Target: Antitoxin Xre/MbcA/ParS-like toxin-binding domain-containing protein from Azospirillaceae, possibly a single domain of it.

Target sequence: MLDFNAMLDSDAAFDRAVEVLGTVERAMDWMQCKDSALGARPRDLVNTGDGLAQVLHCLRRIELDQRV

Starting nanobody, numbered sequentially along the chain: QVQLVESGGGLVQAGDSLRLSCAASGRTSIIYAMAWFRQAPGKEREFVAAISMVFDNTYYADSVRGRFTISKDNAKNTVNLRMNSLKSEDTAIYYCAAALRPRGRLGGLPGGYDYWGQGTQVTVSS

Computed backbone of the complex, before any changes:
């Protein structure tokens, strides 16, 4: 049975990254490069226990900084 | 845009293995996921396997789970389908597809994909 009935947390984090960073390409790059605030690549954190919350929090901080 | 080209199809015997490849070109940096679908004569195109290009999550149809493996090669912008323990019911045209965003439950349906290859024939004789 395919399990496409629910959005994965990683999919939702990606959509959030697109919203915050403005483009799919920027979201792709951000997910795959080590972020200094996170100390890891976001893609490596989103499927971990506390890592998803860290990624979403980081995106929220970026969003707030953009609204100076 | 994005272009997809499948390769690796052919005629094999039941129990054999085969490896399909899908090479992506054009604006490949925006591909979120790639998938394989297949279509047997007289049947609708059905989902086989998919992989997230960002998170490496993999998805398989129940009929192929444990026998087929989807993988990616980021250096070559390719996605591979290694098919083991092939059966006559695996005979079909295999299509590569790409999605530019997460599709949720549509990821198992052809309508969830934005770009398609031309297809490659796989024939499994008994």
């Amino acid at each position: 049975m395919l399990d496409f009935n629910a959005m994965l947390d990683s999919d939702a984090a990606f959509d959030r990254a697109v919203e915050v960073l403005g483009t799919v390409e920027r979201a792709m790059d951000w997910m795959q490069c080590k972020d200094s605030a996170l100390g890891a690549r976001p893609r490596d954190l989103v499927n971990t226990g506390d890592g998803l919350a860290q990624v979403l929090h980081c995106l929220r901080r970026i969003e707030l900084d953009q609204r100076v | 845009q994005v272009q997809l080209v499948e390769s690796g199809g052919g005629l094999v015997q039941a129990g054999d293995s085969l490896r399909l490849s899908c090479a992506a070109s054009g604006r490949t940096s925006i591909i979120y996921a790639m998938a394989w679908f297949r279509q047997a004569p007289g049947k609708e195109r059905e989902f086989v396997a998919a992989i997230s290009m960002v998170f490496d999550n993999t998805y398989y149809a129940d009929s192929v789970r444990g026998r087929f493996t989807i993988s990616k090669d980021n250096a070559k912008n390719t996605v591979n389908l290694r098919m083991n323990s092939l059966k006559s019911e695996d005979t079909a045209i295999y299509y590569c597809a790409a999605a530019l965003r997460p599709r949720g439950r549509l990821g198992g349906l052809p309508g969830g994909y934005d770009y398609w290859g031309q297809g490659t024939q796989v024939t499994v004789s008994s």

All structures and binding effects here came from computation, not experiment.

## Mutant 1: positions 30, 55, 57 and 108

Ile30→Thr, Phe55→Asn, Asn57→Gly and Gly108→Leu together had a strongly unfavorable predicted effect on binding. In the starting design, CDR1's Ile30 rested on the target's Val24, and CDR3's Gly108 grazed Leu2 and Phe4. In CDR2, Phe55 nestled among the target's Ser10, Phe14, Met31, Arg43 and Val46, while Asn57 touched Leu8 and hydrogen-bonded to Ser10. The mutant could not be placed reliably, and no single change could be blamed.

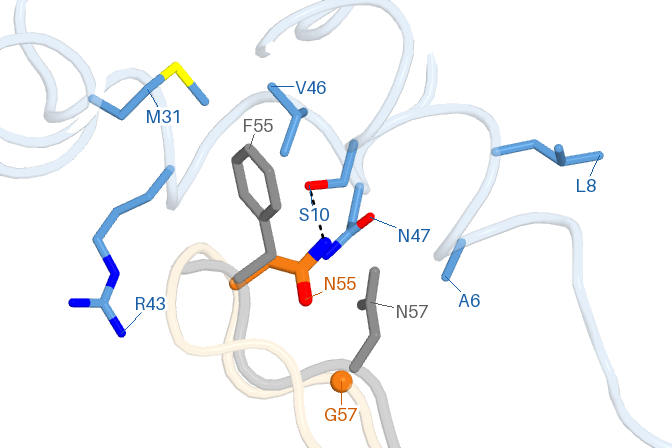
Phe55→Asn and Asn57→Gly near the target's Leu8, Ser10, Met31 and Arg43, with old side chains gray, new ones orange and target residues blue. In every panel, a dashed line is a polar contact in that particular model; only those that persist from model to model count as bonds in the text.

## Mutant 2: position 33

With Ala33→Arg, affinity was expected to increase. Alanine at this CDR1 position had made no lasting contact, whereas arginine reached the target's Phe4, although the binder's Val54 lost touch with Phe14. The added reach probably helped, since arginine can lie against an aromatic ring and its charge suits this acidic stretch of the target. The mutant became the current lead.

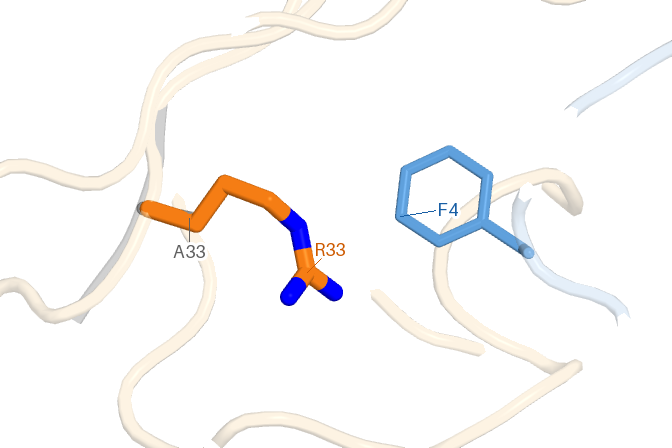
Ala33→Arg beside the target's Phe4.

## Mutant 3: position 55

Carrying Phe55→Asn, the binder was predicted to bind far less readily than the current lead. No dependable complex emerged. A small, polar amide was presumably a poor substitute for a ring among the target's hydrophobic Phe14, Met31 and Val46. This change alone could have accounted for mutant 1's result.

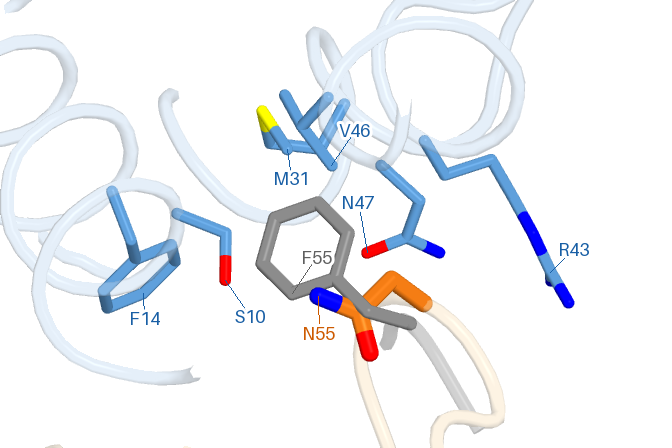
Phe55→Asn with the target's Ser10, Phe14, Met31, Arg43 and Val46.

## Mutant 4: position 55

The computed effect of Phe55→Asp was highly unfavorable. The ring's contacts gave way to an uncertain binding arrangement. Aspartate might in principle pair with the target's Arg43, but the binder's Asp56 had already formed that salt bridge in the starting design. Losing nonpolar surface likely mattered more than gaining a charge.

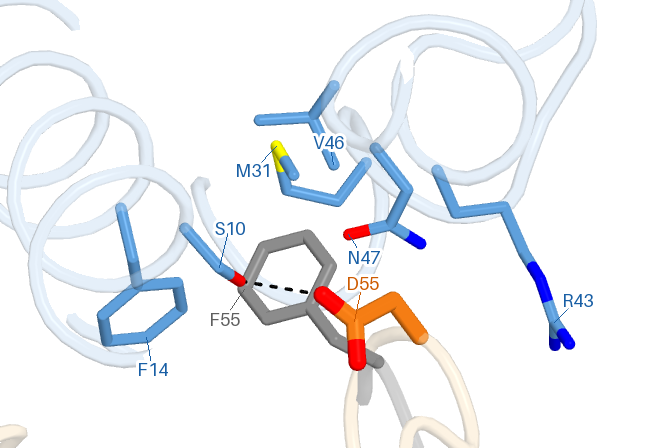
Phe55→Asp with the target's Phe14, Met31, Arg43 and Val46.

## Mutant 5: positions 59, 100, 104 and 113

Given Tyr59→His, Leu100→Met, Gly104→Pro and Tyr113→Arg, predicted affinity fell steeply. CDR2's Tyr59 had covered the target's Asp3, Phe4 and Leu8. The CDR3 residues had only brushed the target: Leu100 at Phe14 and Val24, Gly104 at Phe4 and Met7, and Tyr113 at Phe4. With no trustworthy model of the complex, the cause stayed open. Histidine offers less hydrophobic surface than tyrosine, and proline could have distorted the loop.

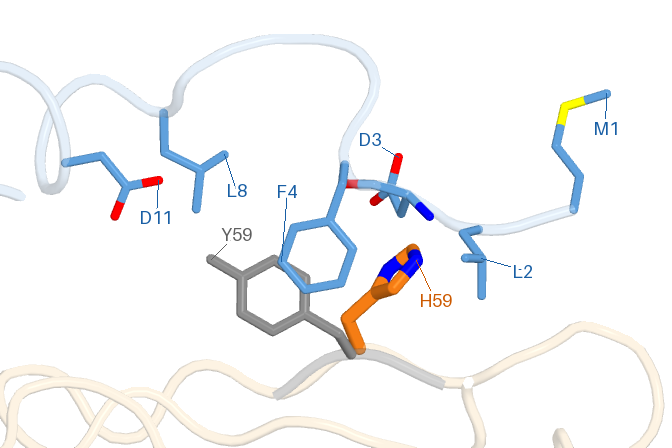
Tyr59→His laid onto the earlier design's pose, near the target's Asp3, Phe4 and Leu8.

## Mutant 6: position 29

Ser29→Phe left the binder much less ready to bind in the predictions. Serine at this CDR1 position had skimmed the target's Glu25 and Met28, and the ring merely skimmed Met28. The binder's Tyr32 lost its contact with Met28, while Val54 regained Phe14. The bulk may have unsettled CDR1, but these modest shifts did not explain so large a drop.

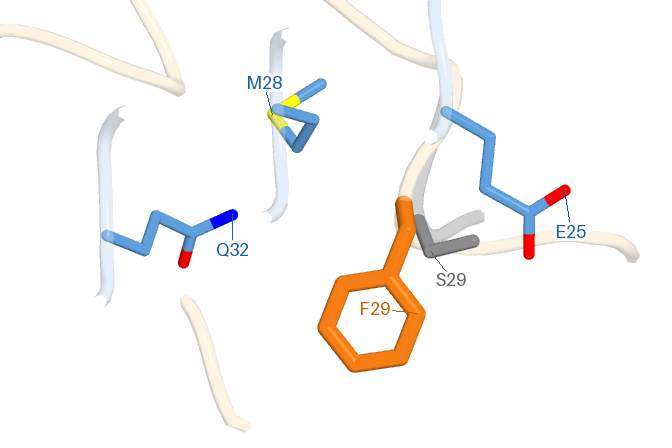
Ser29→Phe near the target's Glu25, Met28 and Gln32.

## Mutant 7: positions 30, 31, 55 and 101

The modelled effect of Ile30→Ser, Ile31→Phe, Phe55→Asp and Arg101→Thr was very unfavorable. In the current lead, Ile30 leaned on the target's Glu25 and Ile31 lightly met Met28. CDR3's Arg101 formed a salt bridge with Asp15 and lay against Val18, an arrangement that short, neutral threonine could hardly copy. The mutant's position on the target was unresolved. Since Phe55→Asp had done similar damage alone, the other changes could not be judged.

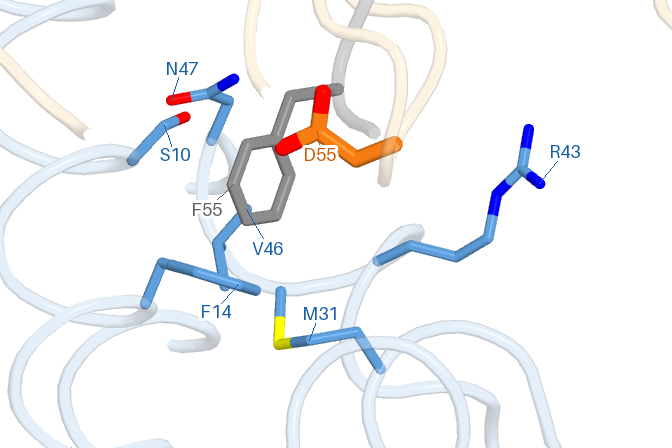
Phe55→Asp with the target's Ser10, Phe14, Met31 and Arg43.

## Mutant 8: position 55

With Phe55→Arg, affinity was expected to decrease sharply. Again, no reliable complex formed. Arginine is large, but it would bring a positive charge beside the target's Arg43 and into a largely hydrophobic site. Taken with asparagine and aspartate, this suggested that the site needed nonpolar surface, and that size alone would not do.

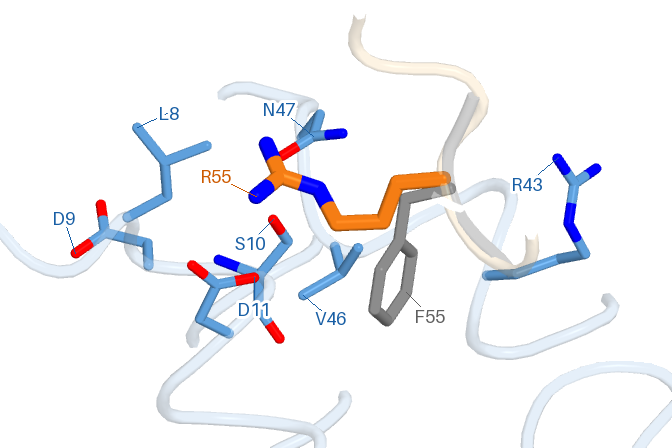
Phe55→Arg laid onto the earlier design's pose, near the target's Ser10, Asp11, Arg43 and Val46.

## Mutant 9: position 108

Bearing Gly108→Leu, the binder was predicted to bind more readily. Glycine had scarcely reached the target's Phe4, but leucine sat against the ring, plausibly burying more hydrophobic surface. The binder's Arg33 traded Phe4 for a salt bridge with Asp11, Val54 met Phe14, and Arg101 reached Val24. Meanwhile, framework Phe47 lost Phe4 and Tyr59 lost Leu8. This change, previously hidden among those of mutant 1, joined Arg33 in the current lead.

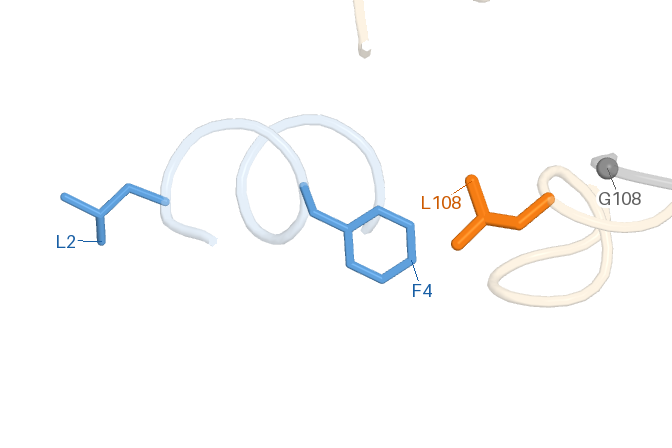
Gly108→Leu beside the target's Leu2 and Phe4.

## Mutant 10: positions 27, 55, 57 and 101

Arg27→Tyr, Phe55→Ile, Asn57→Ser and Arg101→Trp had a markedly unfavorable computed effect. The changes removed the charges that had paired CDR1's Arg27 with the target's Glu25 and Arg101 with Asp15. They also shortened the side chain that had hydrogen-bonded to Ser10. Isoleucine kept position 55 hydrophobic, though without a flat ring. The complex could not be modelled with confidence, and isoleucine's own effect remained unknown.

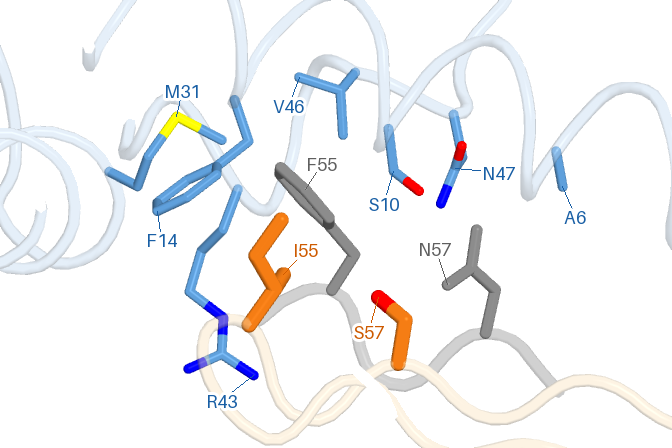
Phe55→Ile and Asn57→Ser with the target's Ser10, Phe14, Met31 and Val46.

## Mutant 11: position 55

When Phe55→Asn was made in the current lead, now containing Leu108, predicted affinity dropped heavily. As in mutant 3, replacing the ring left no well-defined complex. The added contact at the target's Phe4 apparently could not make up for losing those around Phe14, Met31 and Val46.

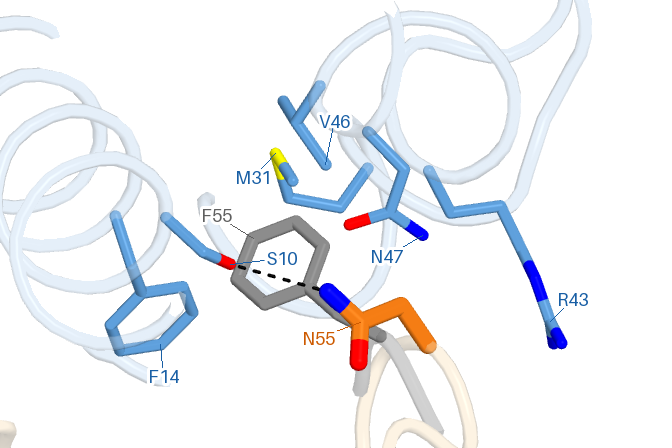
Phe55→Asn among the target's Phe14, Met31, Arg43 and Val46.

## Mutant 12: position 53

After Met53→Leu, the binder was expected to bind about as before. Neither side chain at this CDR2 position kept steady contact with the target, which probably explained why one hydrophobic residue could stand in for the other. The binder's Tyr32 lost Met28 here too, so that loss alone seemed unlikely to explain mutant 6. Met53 was retained.

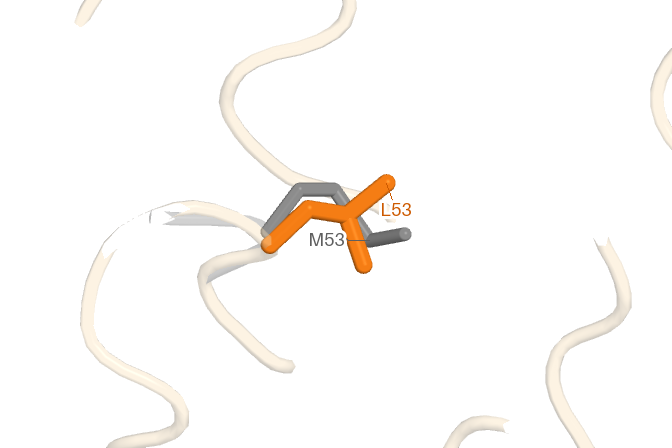
Met53→Leu, with no target residue close enough to be drawn.

## Mutant 13: position 32

The predicted effect of Tyr32→Arg was strongly unfavorable. This CDR1 tyrosine had lain against the target's Asp11, Phe14 and Met28 while hydrogen-bonding to Asp11. The arginine mutant had no credible placement. Its charge might have suited Asp11, but the binder's Arg33 already supplied one, and a flexible chain probably could not replace the ring against Phe14 and Met28.

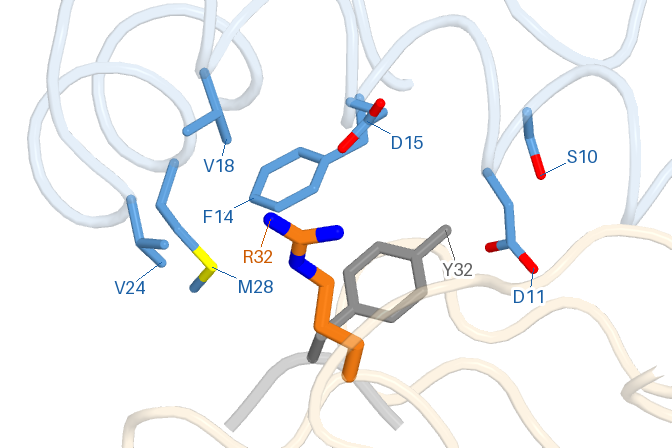
Tyr32→Arg with the target's Asp11, Phe14, Asp15 and Met28.

## Mutant 14: position 55

With Phe55→Glu, modelled affinity decreased greatly. Glutamate reaches farther than aspartate, yet it too gave no dependable complex. Any attraction to the target's Arg43 was presumably outweighed by the lost ring and the cost of burying a carboxylate near Phe14, Met31 and Val46.

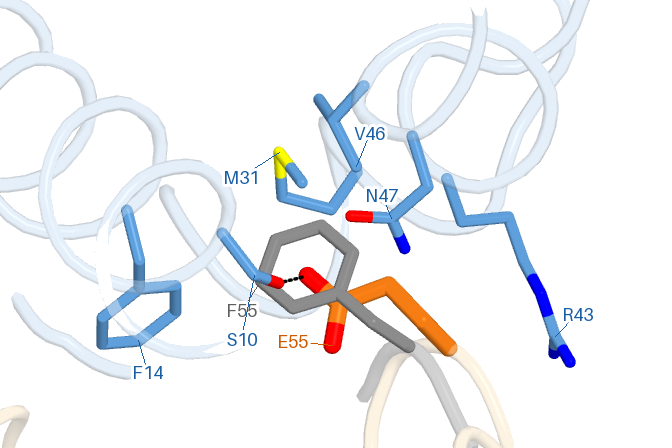
Phe55→Glu with the target's Phe14, Met31, Arg43 and Val46.

## Mutant 15: position 33

Carrying Arg33→Trp, the binder was predicted to bind much less readily. Arginine's salt bridge to the target's Asp11 was replaced by a glancing contact with Met7. The binder's Val54 also lost Phe14, and framework Arg65 lost a salt bridge with Asp3. Arginine had now outperformed both alanine and tryptophan, suggesting that a long, flexible, positive side chain mattered more here than bulk.

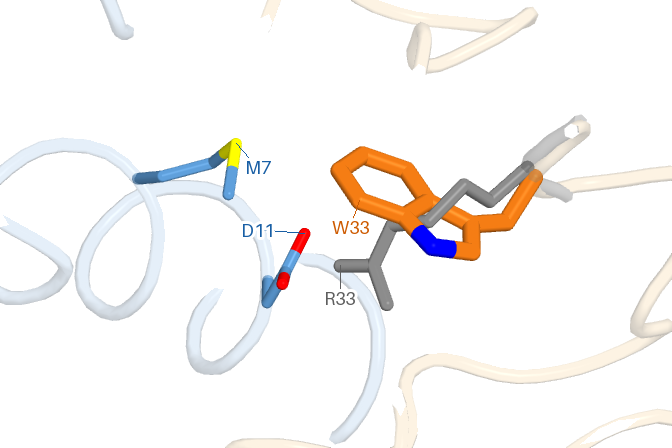
Arg33→Trp near the target's Met7 and Asp11.

## Mutant 16: positions 55, 100, 101 and 105

Phe55→Ser, Leu100→Glu, Arg101→Trp and Arg105→Trp had a severely unfavorable computed effect. In CDR3, Leu100 had grazed the target's Val24, Arg101 had engaged Asp15, Val18 and Val24, and Arg105 had rested on Phe4. No reliable complex was obtained. Serine at 55 fitted the pattern of earlier polar replacements, but making CDR3 more negative against an acidic target may also have contributed.

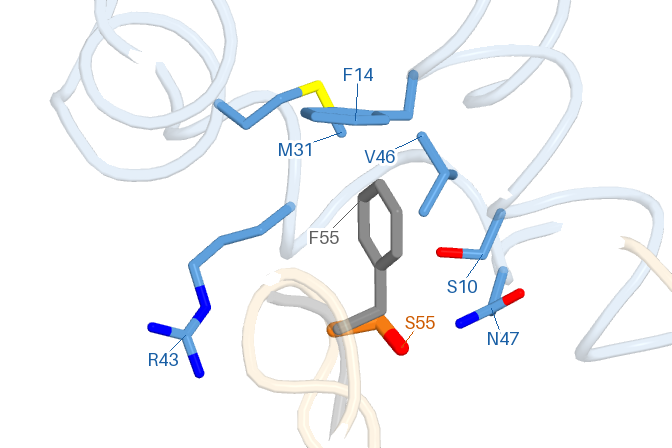
Phe55→Ser with the target's Ser10, Phe14, Met31 and Val46.

## Mutant 17: positions 29, 52, 103 and 111

With Ser29→Phe, Ser52→Asn, Arg103→Asn and Gly111→Ser, affinity was expected to increase. Where serine had brushed the target's Met28, Phe29 lay against Glu25. CDR2's Asn52 gained faint contacts with Ser10 and Asp11. In CDR3, Asn103 grazed Asp11 as arginine had, and position 111 still made no steady contact.

Elsewhere, the binder's Tyr32 and Asn57 gained hydrogen bonds to the backbone of the target's Ser10 and Ala6, respectively. Framework Lys72 no longer sat near the like-charged Arg43, while Arg101 lost Val18. The new bonds and reduced repulsion may have helped, but no single change could be credited, particularly as Ser29→Phe alone had been harmful in an earlier lead. All four were kept.

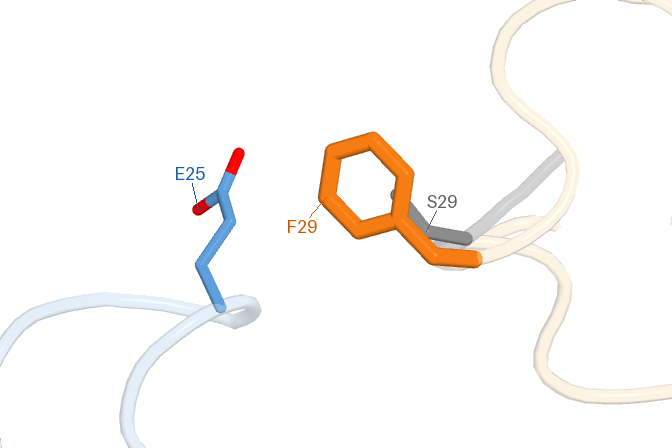
Ser29→Phe beside the target's Glu25.

## The resulting design

Mutant 17 was the best overall, with a confidently modelled interface and far better predicted binding than the starting nanobody. It carried Ser29→Phe, Ala33→Arg, Ser52→Asn, Arg103→Asn, Gly108→Leu and Gly111→Ser.

Final sequence: QVQLVESGGGLVQAGDSLRLSCAASGRTFIIYRMAWFRQAPGKEREFVAAINMVFDNTYYADSVRGRFTISKDNAKNTVNLRMNSLKSEDTAIYYCAAALRPNGRLGLLPSGYDYWGQGTQVTVSS

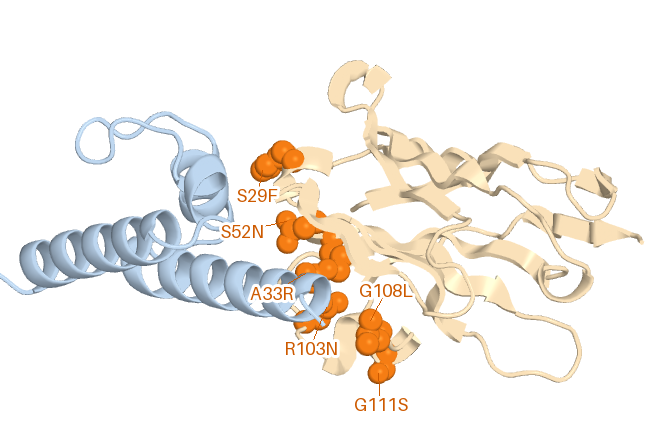
The whole final complex, with the target pale blue, the binder pale orange and side chains that differ from the start as orange spheres.

## What the predictions favored

Above all, the predictions favored an aromatic pair around the target's helical Phe14. The binder's Phe55 also covered Met31, Arg43 and Val46, while Tyr32 spanned Phe14 and Met28 and hydrogen-bonded to Asp11. Nonpolar Val54 and Pro102 flanked them, though neither was varied. A second hydrophobic site, the target's Phe4, favored leucine over glycine at binder position 108, with Tyr59 alongside.

Around these patches, the models favored complementary polar groups, most clearly the binder's Arg33 opposite the target's Asp11. Asp56 paired with the target's Arg43, Arg65 paired with Asp3, and Asn57 hydrogen-bonded to Ser10 and Ala6, although none of those binder positions was tested alone.

The predictions argued against polar or charged residues at 55, arginine at 32 and tryptophan at 33. They supported phenylalanine at 29 only in combination with the changes at 52, 103 and 111.